# Shaping an antibody against a Pedobacter DUF7674 protein

The target is a DUF7674 domain-containing protein from Pedobacter. Its binding site is mostly helical and mixes charged side chains with aromatic and aliphatic ones.

Target sequence: MSDEDFFEDLIKSFPILKTDIEEEDRYMIYMRMEVFAGYTNKLIEENKIPEITKCFDFLESKIDLMSDTLKNALNVSYCEALLLGKNANIMAPIVRIMPTKLSIIYAEYEQYYEDICKRHLDSGQ

Starting antibody Fv: VH: EVQLVESGGGLVQPGGSLRLSCAASGFKFSSYYIHWVRQAPGKGLEWVASIFPKLGFTYYADSVKGRFTISADTSKNTAYLQMNSLRAEDTAVYYCAREQPFNGFDYWGQGTLVTVSS VL: DIQMTQSPSSLSASVGDRVTITCRASQSINNRLAWYQQKPGKAPKLLIYSATTLQSGVPSRFSGSRSGTDFTLTISSLQPEDFATYYCQQGFNYPTTFGQGTKVEIK

Backbone model:
Amino acid sequence: MSDEDFFEDLIKSFPILKTDIEEEDRYMIYMRMEVFAGYTNKLIEENKIPEITKCFDFLESKIDLMSDTLKNALNVSYCEALLLGKNANIMAPIVRIMPTKLSIIYAEYEQYYEDICKRHLDSGQ
Amino acid sequence: EVQLVESGGGLVQPGGSLRLSCAASGFKFSSYYIHWVRQAPGKGLEWVASIFPKLGFTYYADSVKGRFTISADTSKNTAYLQMNSLRAEDTAVYYCAREQPFNGFDYWGQGTLVTVSS
Amino acid sequence: DIQMTQSPSSLSASVGDRVTITCRASQSINNRLAWYQQKPGKAPKLLIYSATTLQSGVPSRFSGSRSGTDFTLTISSLQPEDFATYYCQQGFNYPTTFGQGTKVEIK
């Protein structure tokens, strides 16, 4: 599936995002994914569990079809925005509602940051 | 596609200063380590400095501590190496490289030559 | 600091030869070892990371192995494009350090 097809499907599933997604250049894959991450973070802040689940289920259905660029954006744009964003302190229960593939990706990205912090502490810097 | 492009090399006298730039594209700059690695003519590779821009973590080789400063401007997807109090032994090709933690340096720039000579 | 001792410093080989380069860490680095290939006038190219994992796009004739603090890069059947200098690097802690390099030349 092309990167354009992914965002077209995203807009079909989440029409409220159409304007914000289309304001970003079609080659700005990371910025477009950050729009979706921001939407998900707002739903988390508002504790809208069914809507959060819809976001996660959409991503789960696309993971095996993503380009390398999209998979990278899922990590550095989407997962990072949840892990390090304003809702970081309440993510434990939210992670528990993630589907299997997404939850593994998120846990691996969480480990990425744990490793960076451990390397820093070990360096005495 | 992932690219790193160094610039700012040149000829400078001992005690002088120079600022190198590493312009990044094709990836989320702030979420990767950026390293500076140098290679003196006919010599091996020597790590110089590193930054993880998202968390602001910086690291320096003992040979450059207090003289070199690594920094990053995430809005420009660019890392910098400010080199002060330059010495003849700093003469090298300077590369910038990207790393995911513990996965080696998977992308490198073309290098920029720094010559420190009277 | 962790020293990486690479051997040999140079070797001569013919196309089709099996080539082995060894790197020894002065202390445990777990599997945090990478191998690079460098041709004259070019930047290094990552071949192997995590001691044994082949980087995407690297030919399968390249392989890495580990026994304790001893690490090995093997080229199973040397090709004309493999004449280069090879470096190991530990990424376990700072300062990250490279071996001194192994130059592989035509016999």

Antibody residues are marked HC (heavy chain) or LC (light chain), and unmarked residues belong to the target. Numbering runs sequentially along each chain, not by an antibody scheme. All structures and outcomes here come from computation, not from measurement.

## The heavy chain's second and third loops

What happens when HC K54S and HC T58I are made together in CDR-H2?

The modelled interface deteriorates sharply. HC Lys54 forms a salt bridge with Glu80 and rests against Leu84, whereas the short, neutral serine holds no lasting contact. HC Ile58 gains a backbone hydrogen bond to Gln125. The lost charge pair is a plausible cause, though the two replacements cannot be separated.

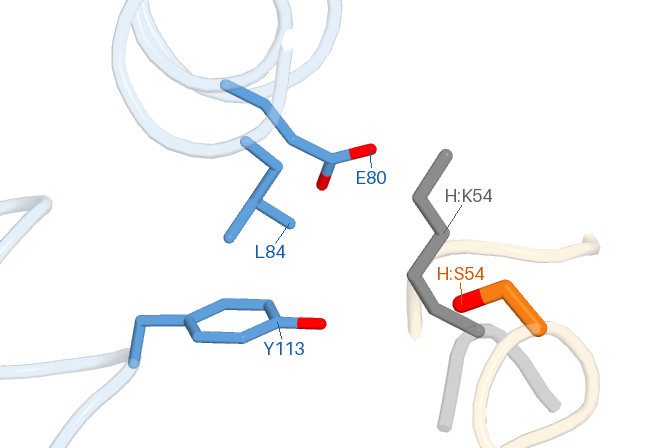
HC K54S near Glu80, Leu84 and Tyr113, with the old side chain gray, the new one orange and target residues blue. Dashes in these pictures mark polar contacts in a single prediction; the text goes by what most predictions agree on, which may be fewer bonds.

How does the same loop take HC F57L with HC Y59P?

The modelled interface deteriorates greatly, and no reliable pose emerges. In the running best, HC Phe57 lies against Ile116 and His120, while HC Tyr59 hydrogen-bonds to His120 and touches Ser123 and Gln125. Removing both rings probably strips away that cover, and proline may also distort the backbone.

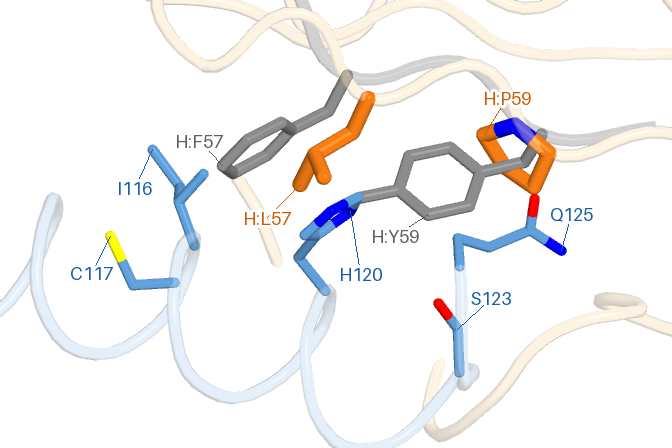
HC F57L and HC Y59P laid onto the earlier pose, beside Ile116, His120, Ser123 and Gln125.

What does HC P101R do in CDR-H3?

It brings a large deterioration in the modelled interface. HC Pro101 sits against Tyr112 and Ile116, but the arginine variant cannot be placed with confidence. A long, charged side chain may be a poor match for this largely nonpolar patch.

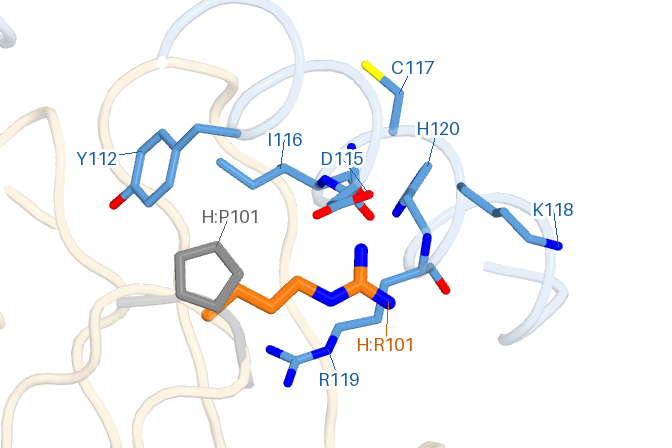
HC P101R laid onto the earlier pose, near Tyr112, Asp115, Ile116 and Arg119.

What follows from pairing HC Y59F in CDR-H2 with HC F102L in CDR-H3?

The modelled interface deteriorates steeply, leaving the pose uncertain. Phenylalanine lacks the hydroxyl with which HC Tyr59 can bond to His120, and leucine offers less surface than HC Phe102 lays against Asp115 and Arg119. Either loss could matter.

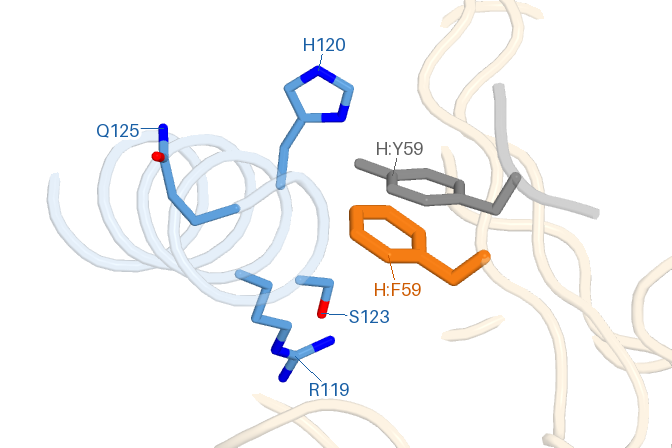
HC Y59F beside Arg119, His120, Ser123 and Gln125.

And HC L55E in CDR-H2, together with HC F105M in CDR-H3?

The modelled interface improves, and both replacements enter the running best. HC Leu55 simply leans on Tyr113; glutamate keeps that contact and adds a hydrogen bond, as suits a tyrosine's mix of ring and hydroxyl. HC position 105 has no persistent target contact before or after. Elsewhere, HC Tyr33 gains a hydrogen bond to Arg119, while some packing on Ile116 is lost. The bond to Tyr113 may help, but this round does not isolate it.

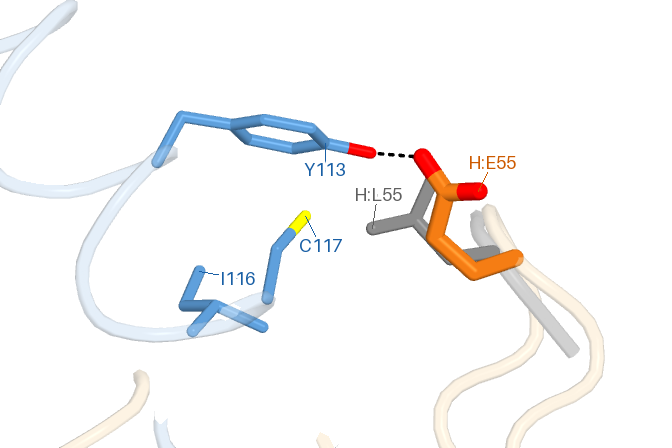
HC L55E with Tyr113, Ile116 and Cys117.

## The surface around Tyr112 and Arg119

What comes of HC P101F in CDR-H3 alongside LC N30S in CDR-L1?

This pair improves the modelled interface and is carried forward. Where HC Pro101 touches Tyr112 and Ile116, phenylalanine reaches Asn75, Tyr109 and Tyr112 and makes a backbone hydrogen bond to Tyr112. HC Tyr33 and HC Phe57 regain contact with Ile116, although HC Tyr33 lets go of Arg119. LC position 30 makes no steady contact in either form, so a ring meeting two tyrosines is the likelier, though unproven, explanation.

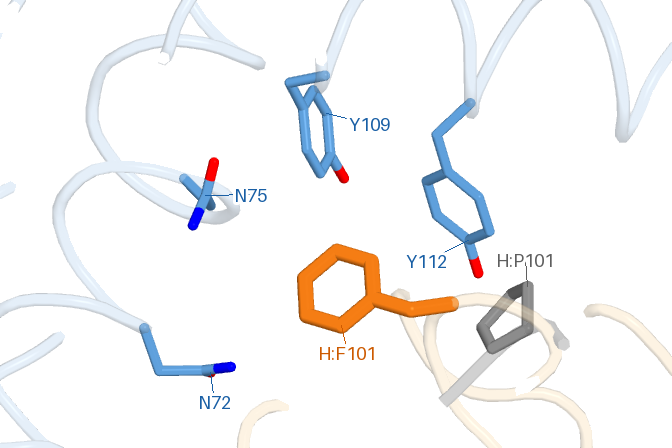
HC P101F near Asn75, Tyr109 and Tyr112, with the old binder laid onto the new pose.

How do the CDR-H3 neighbours HC Q100N and HC F101R fare?

Against the new running best, the modelled interface deteriorates severely. HC Gln100 hydrogen-bonds to Asn72, a link the shorter asparagine loses. HC Arg101 bonds to Asn75 and still touches Tyr112, but gives up Tyr109 and the backbone bond to Tyr112. The new polar contact apparently cannot repay these combined losses.

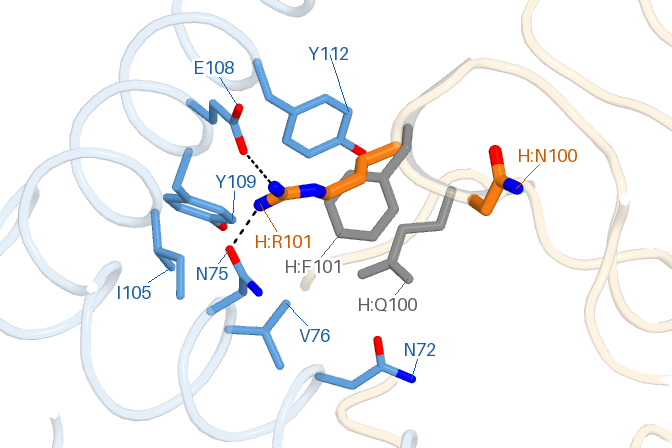
HC Q100N and HC F101R among Asn72, Asn75, Tyr109 and Tyr112.

What is the effect of LC Y94K in CDR-L3?

A major deterioration of the modelled interface follows. LC Tyr94 lies against Arg119, and an aromatic ring is a natural partner for arginine's flat, positive end. Lysine puts another positive charge there, so repulsion is a likely cause. The heavy chain's third loop also loses hydrogen bonds to Asn72 and Tyr112.

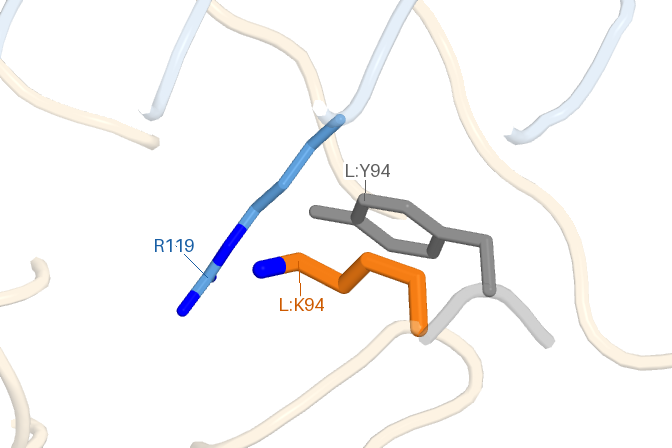
LC Y94K next to Arg119.

What if HC Y33W enlarges a ring in CDR-H1?

The modelled interface deteriorates by a wide margin. Tryptophan keeps the tyrosine's contact with Ile116 and adds a hydrogen bond to Tyr112. However, HC Lys54 comes away from Tyr113, and HC Tyr59 from His120 and Ser123, suggesting that the extra bulk shifts the neighbouring loop.

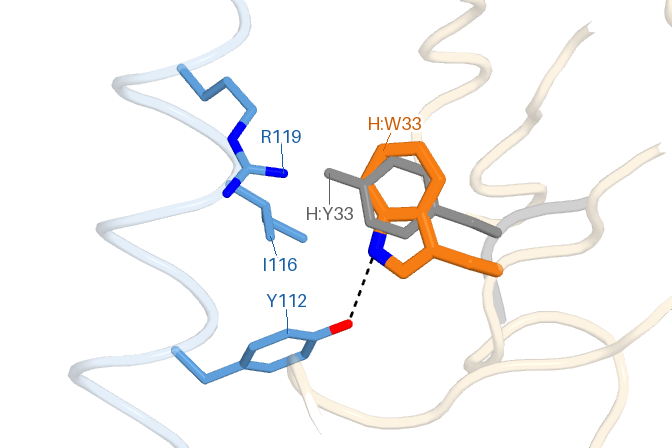
HC Y33W with Tyr112, Ile116 and Arg119.

## The flanks of the site and the rings between them

Where do HC F27I in CDR-H1 and HC Y59G in CDR-H2 lead?

The modelled interface deteriorates heavily, with no dependable pose. HC Phe27 only grazes Tyr30, whereas HC Tyr59 covers His120 and Ser123. Glycine removes that side chain and loosens the backbone, which may be the greater cost, though HC Phe27 could also support its own loop.

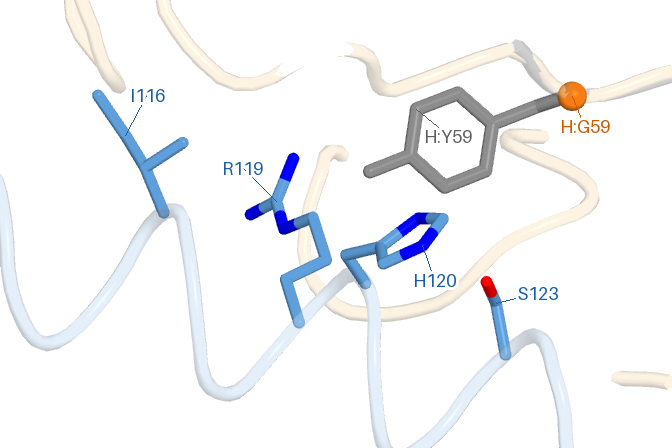
HC Y59G laid onto the earlier pose, near Arg119, His120 and Ser123.

What if HC F102Y adds a hydroxyl in CDR-H3 while LC Y94F removes one in CDR-L3?

Small as these replacements are, the modelled interface deteriorates greatly. HC Phe102 spans Tyr112, Asp115, Ile116 and Arg119. Tyrosine keeps Tyr112 and hydrogen-bonds to Asp115 but loses Ile116 and Arg119, while LC Phe94 preserves its predecessor's contact with Arg119. This points tentatively to lost packing at HC position 102.

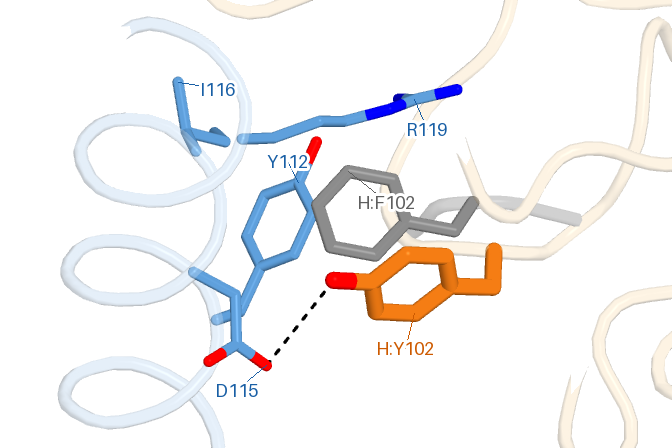
HC F102Y beside Tyr112, Asp115, Ile116 and Arg119.

How does the design respond to HC Y32R in CDR-H1 with LC F92M in CDR-L3?

Its modelled interface deteriorates sharply, and its placement becomes uncertain. HC Tyr32 merely brushes Asn72, as LC Phe92 does Arg119. Such light contacts do not explain so large an effect.

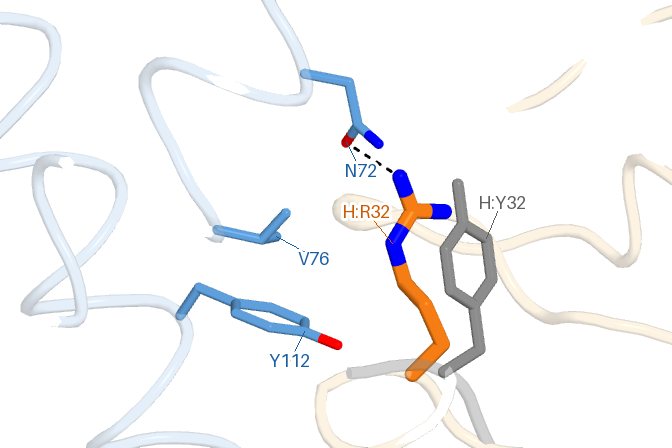
HC Y32R near Asn72, Val76 and Tyr112.

What about HC F57P in CDR-H2 combined with LC F92E in CDR-L3?

The result is a severe deterioration of the modelled interface, without a trustworthy pose. Proline removes the HC Phe57 ring from Ile116, Cys117 and His120 and may bend the loop. Glutamate could in principle pair with Arg119, which LC Phe92 skims, but nothing shows that it does.

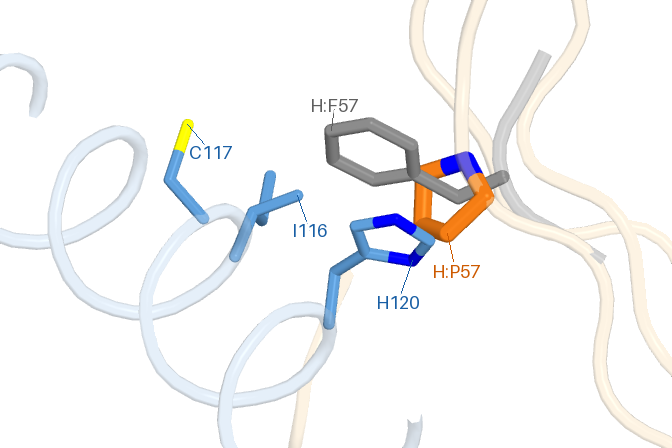
HC F57P laid onto the earlier pose, beside Ile116, Cys117 and His120.

What does HC Y32W do on its own in CDR-H1?

The modelled interface improves, making this the running best. Tryptophan, like the tyrosine before it, hardly reaches Asn72, so its own contacts do not explain the gain. HC Gln100 now settles against Tyr112, hinting that the larger ring helps position CDR-H3.

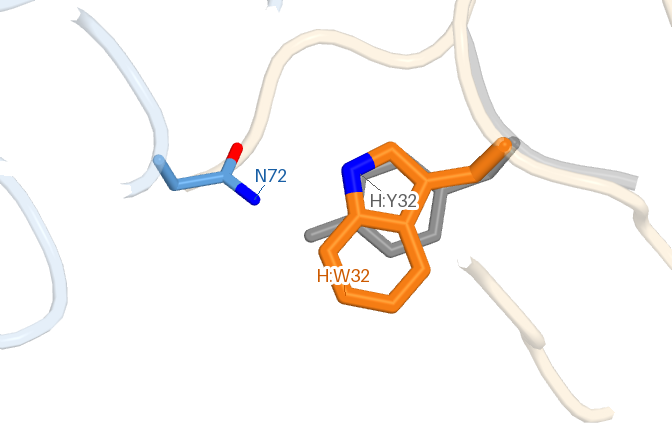
HC Y32W next to Asn72.

## Heavy-chain contacts from Glu80 to Gln125

What results from HC K54H in CDR-H2 plus HC F101L in CDR-H3?

Together they make the modelled interface deteriorate steeply. Histidine hydrogen-bonds to Tyr113 but, being mostly neutral, does not replace the lysine's salt bridge with Glu80. Leucine keeps the Tyr112 contacts yet leaves Asn75 and Tyr109 for Asp115, Ile116 and Arg119, while HC Phe102 loses Tyr112 and Asp115. Both the missing charge and the rearranged packing may contribute.

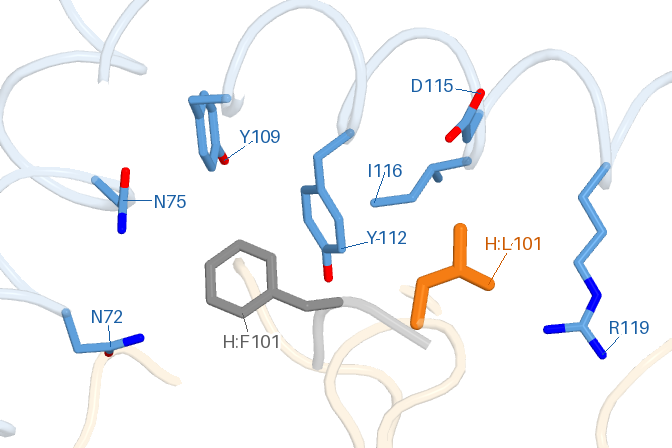
HC F101L among Asn75, Tyr109, Tyr112, Asp115, Ile116 and Arg119.

How does HC F102L fare as a lone replacement in CDR-H3?

The modelled interface deteriorates greatly. Leucine retains only Arg119 from the phenylalanine's contacts, dropping Tyr112, Asp115 and Ile116. Being nonpolar is evidently not enough, and the position seems to need a broad, flat ring.

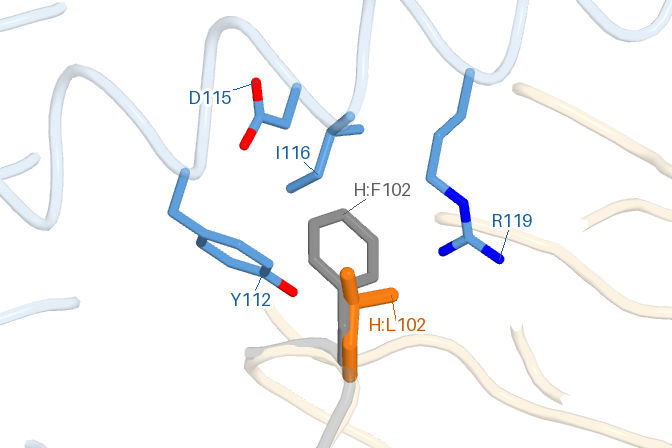
HC F102L with Tyr112, Asp115, Ile116 and Arg119.

What happens with HC Y59Q in CDR-H2?

There is a large deterioration in the modelled interface, and no pose is well supported. HC Tyr59 stretches across His120, Ser123 and Gln125. Glutamine can form hydrogen bonds, but probably cannot stand in for tyrosine's combination of a rigid ring and a polar tip.

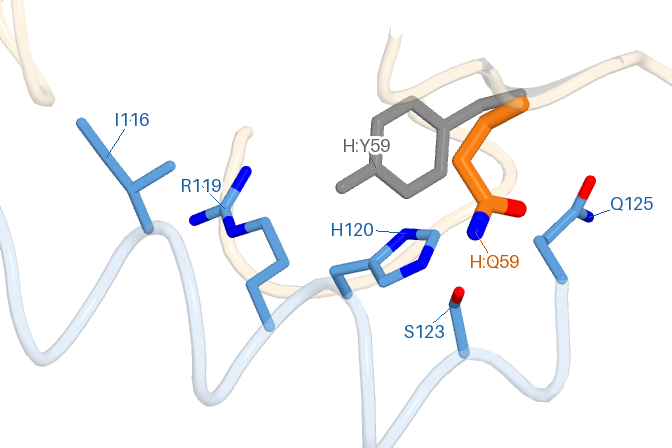
HC Y59Q laid onto the earlier pose, near His120, Ser123 and Gln125.

## The interface as a whole

The best design overall carries HC Y32W, HC L55E, HC P101F, HC F105M and LC N30S. Its modelled interface improves greatly on the starting one and is predicted with confidence.

Final sequence: VH: EVQLVESGGGLVQPGGSLRLSCAASGFKFSSWYIHWVRQAPGKGLEWVASIFPKEGFTYYADSVKGRFTISADTSKNTAYLQMNSLRAEDTAVYYCAREQFFNGMDYWGQGTLVTVSS VL: DIQMTQSPSSLSASVGDRVTITCRASQSISNRLAWYQQKPGKAPKLLIYSATTLQSGVPSRFSGSRSGTDFTLTISSLQPEDFATYYCQQGFNYPTTFGQGTKVEIK

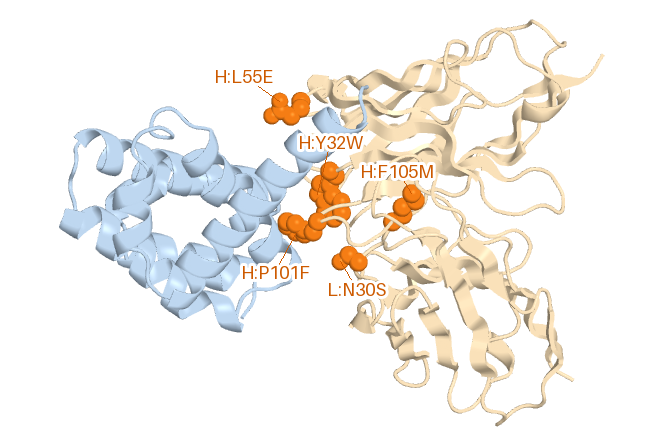
The whole final complex, with the target pale blue, the binder pale orange and side chains that differ from the start as orange spheres.

What does this target want from a binder?

The predictions favor positive charge facing its acidic patch: HC Lys28, never varied here, pairs with Glu34 and Glu80, and HC Lys54 with Glu80. Along the stretch from Tyr109 to Ser123 they favor aromatic rings, with phenylalanine at HC positions 52, 57, 101 and 102 and tyrosine at HC positions 33 and 59 and LC position 94. Tryptophan is favored at HC position 32, apparently for indirect reasons. Glutamate at HC position 55 offers Tyr113 a hydrogen-bond partner, although it and HC Phe101 each arrive with a second replacement.

The predictions argue against placing positive charge beside Arg119 or at HC position 101, trading contact rings for smaller or more flexible side chains, and enlarging HC Tyr33. Above all, they favor keeping broad packing and the Glu80 salt bridges over gaining a hydrogen bond at their expense.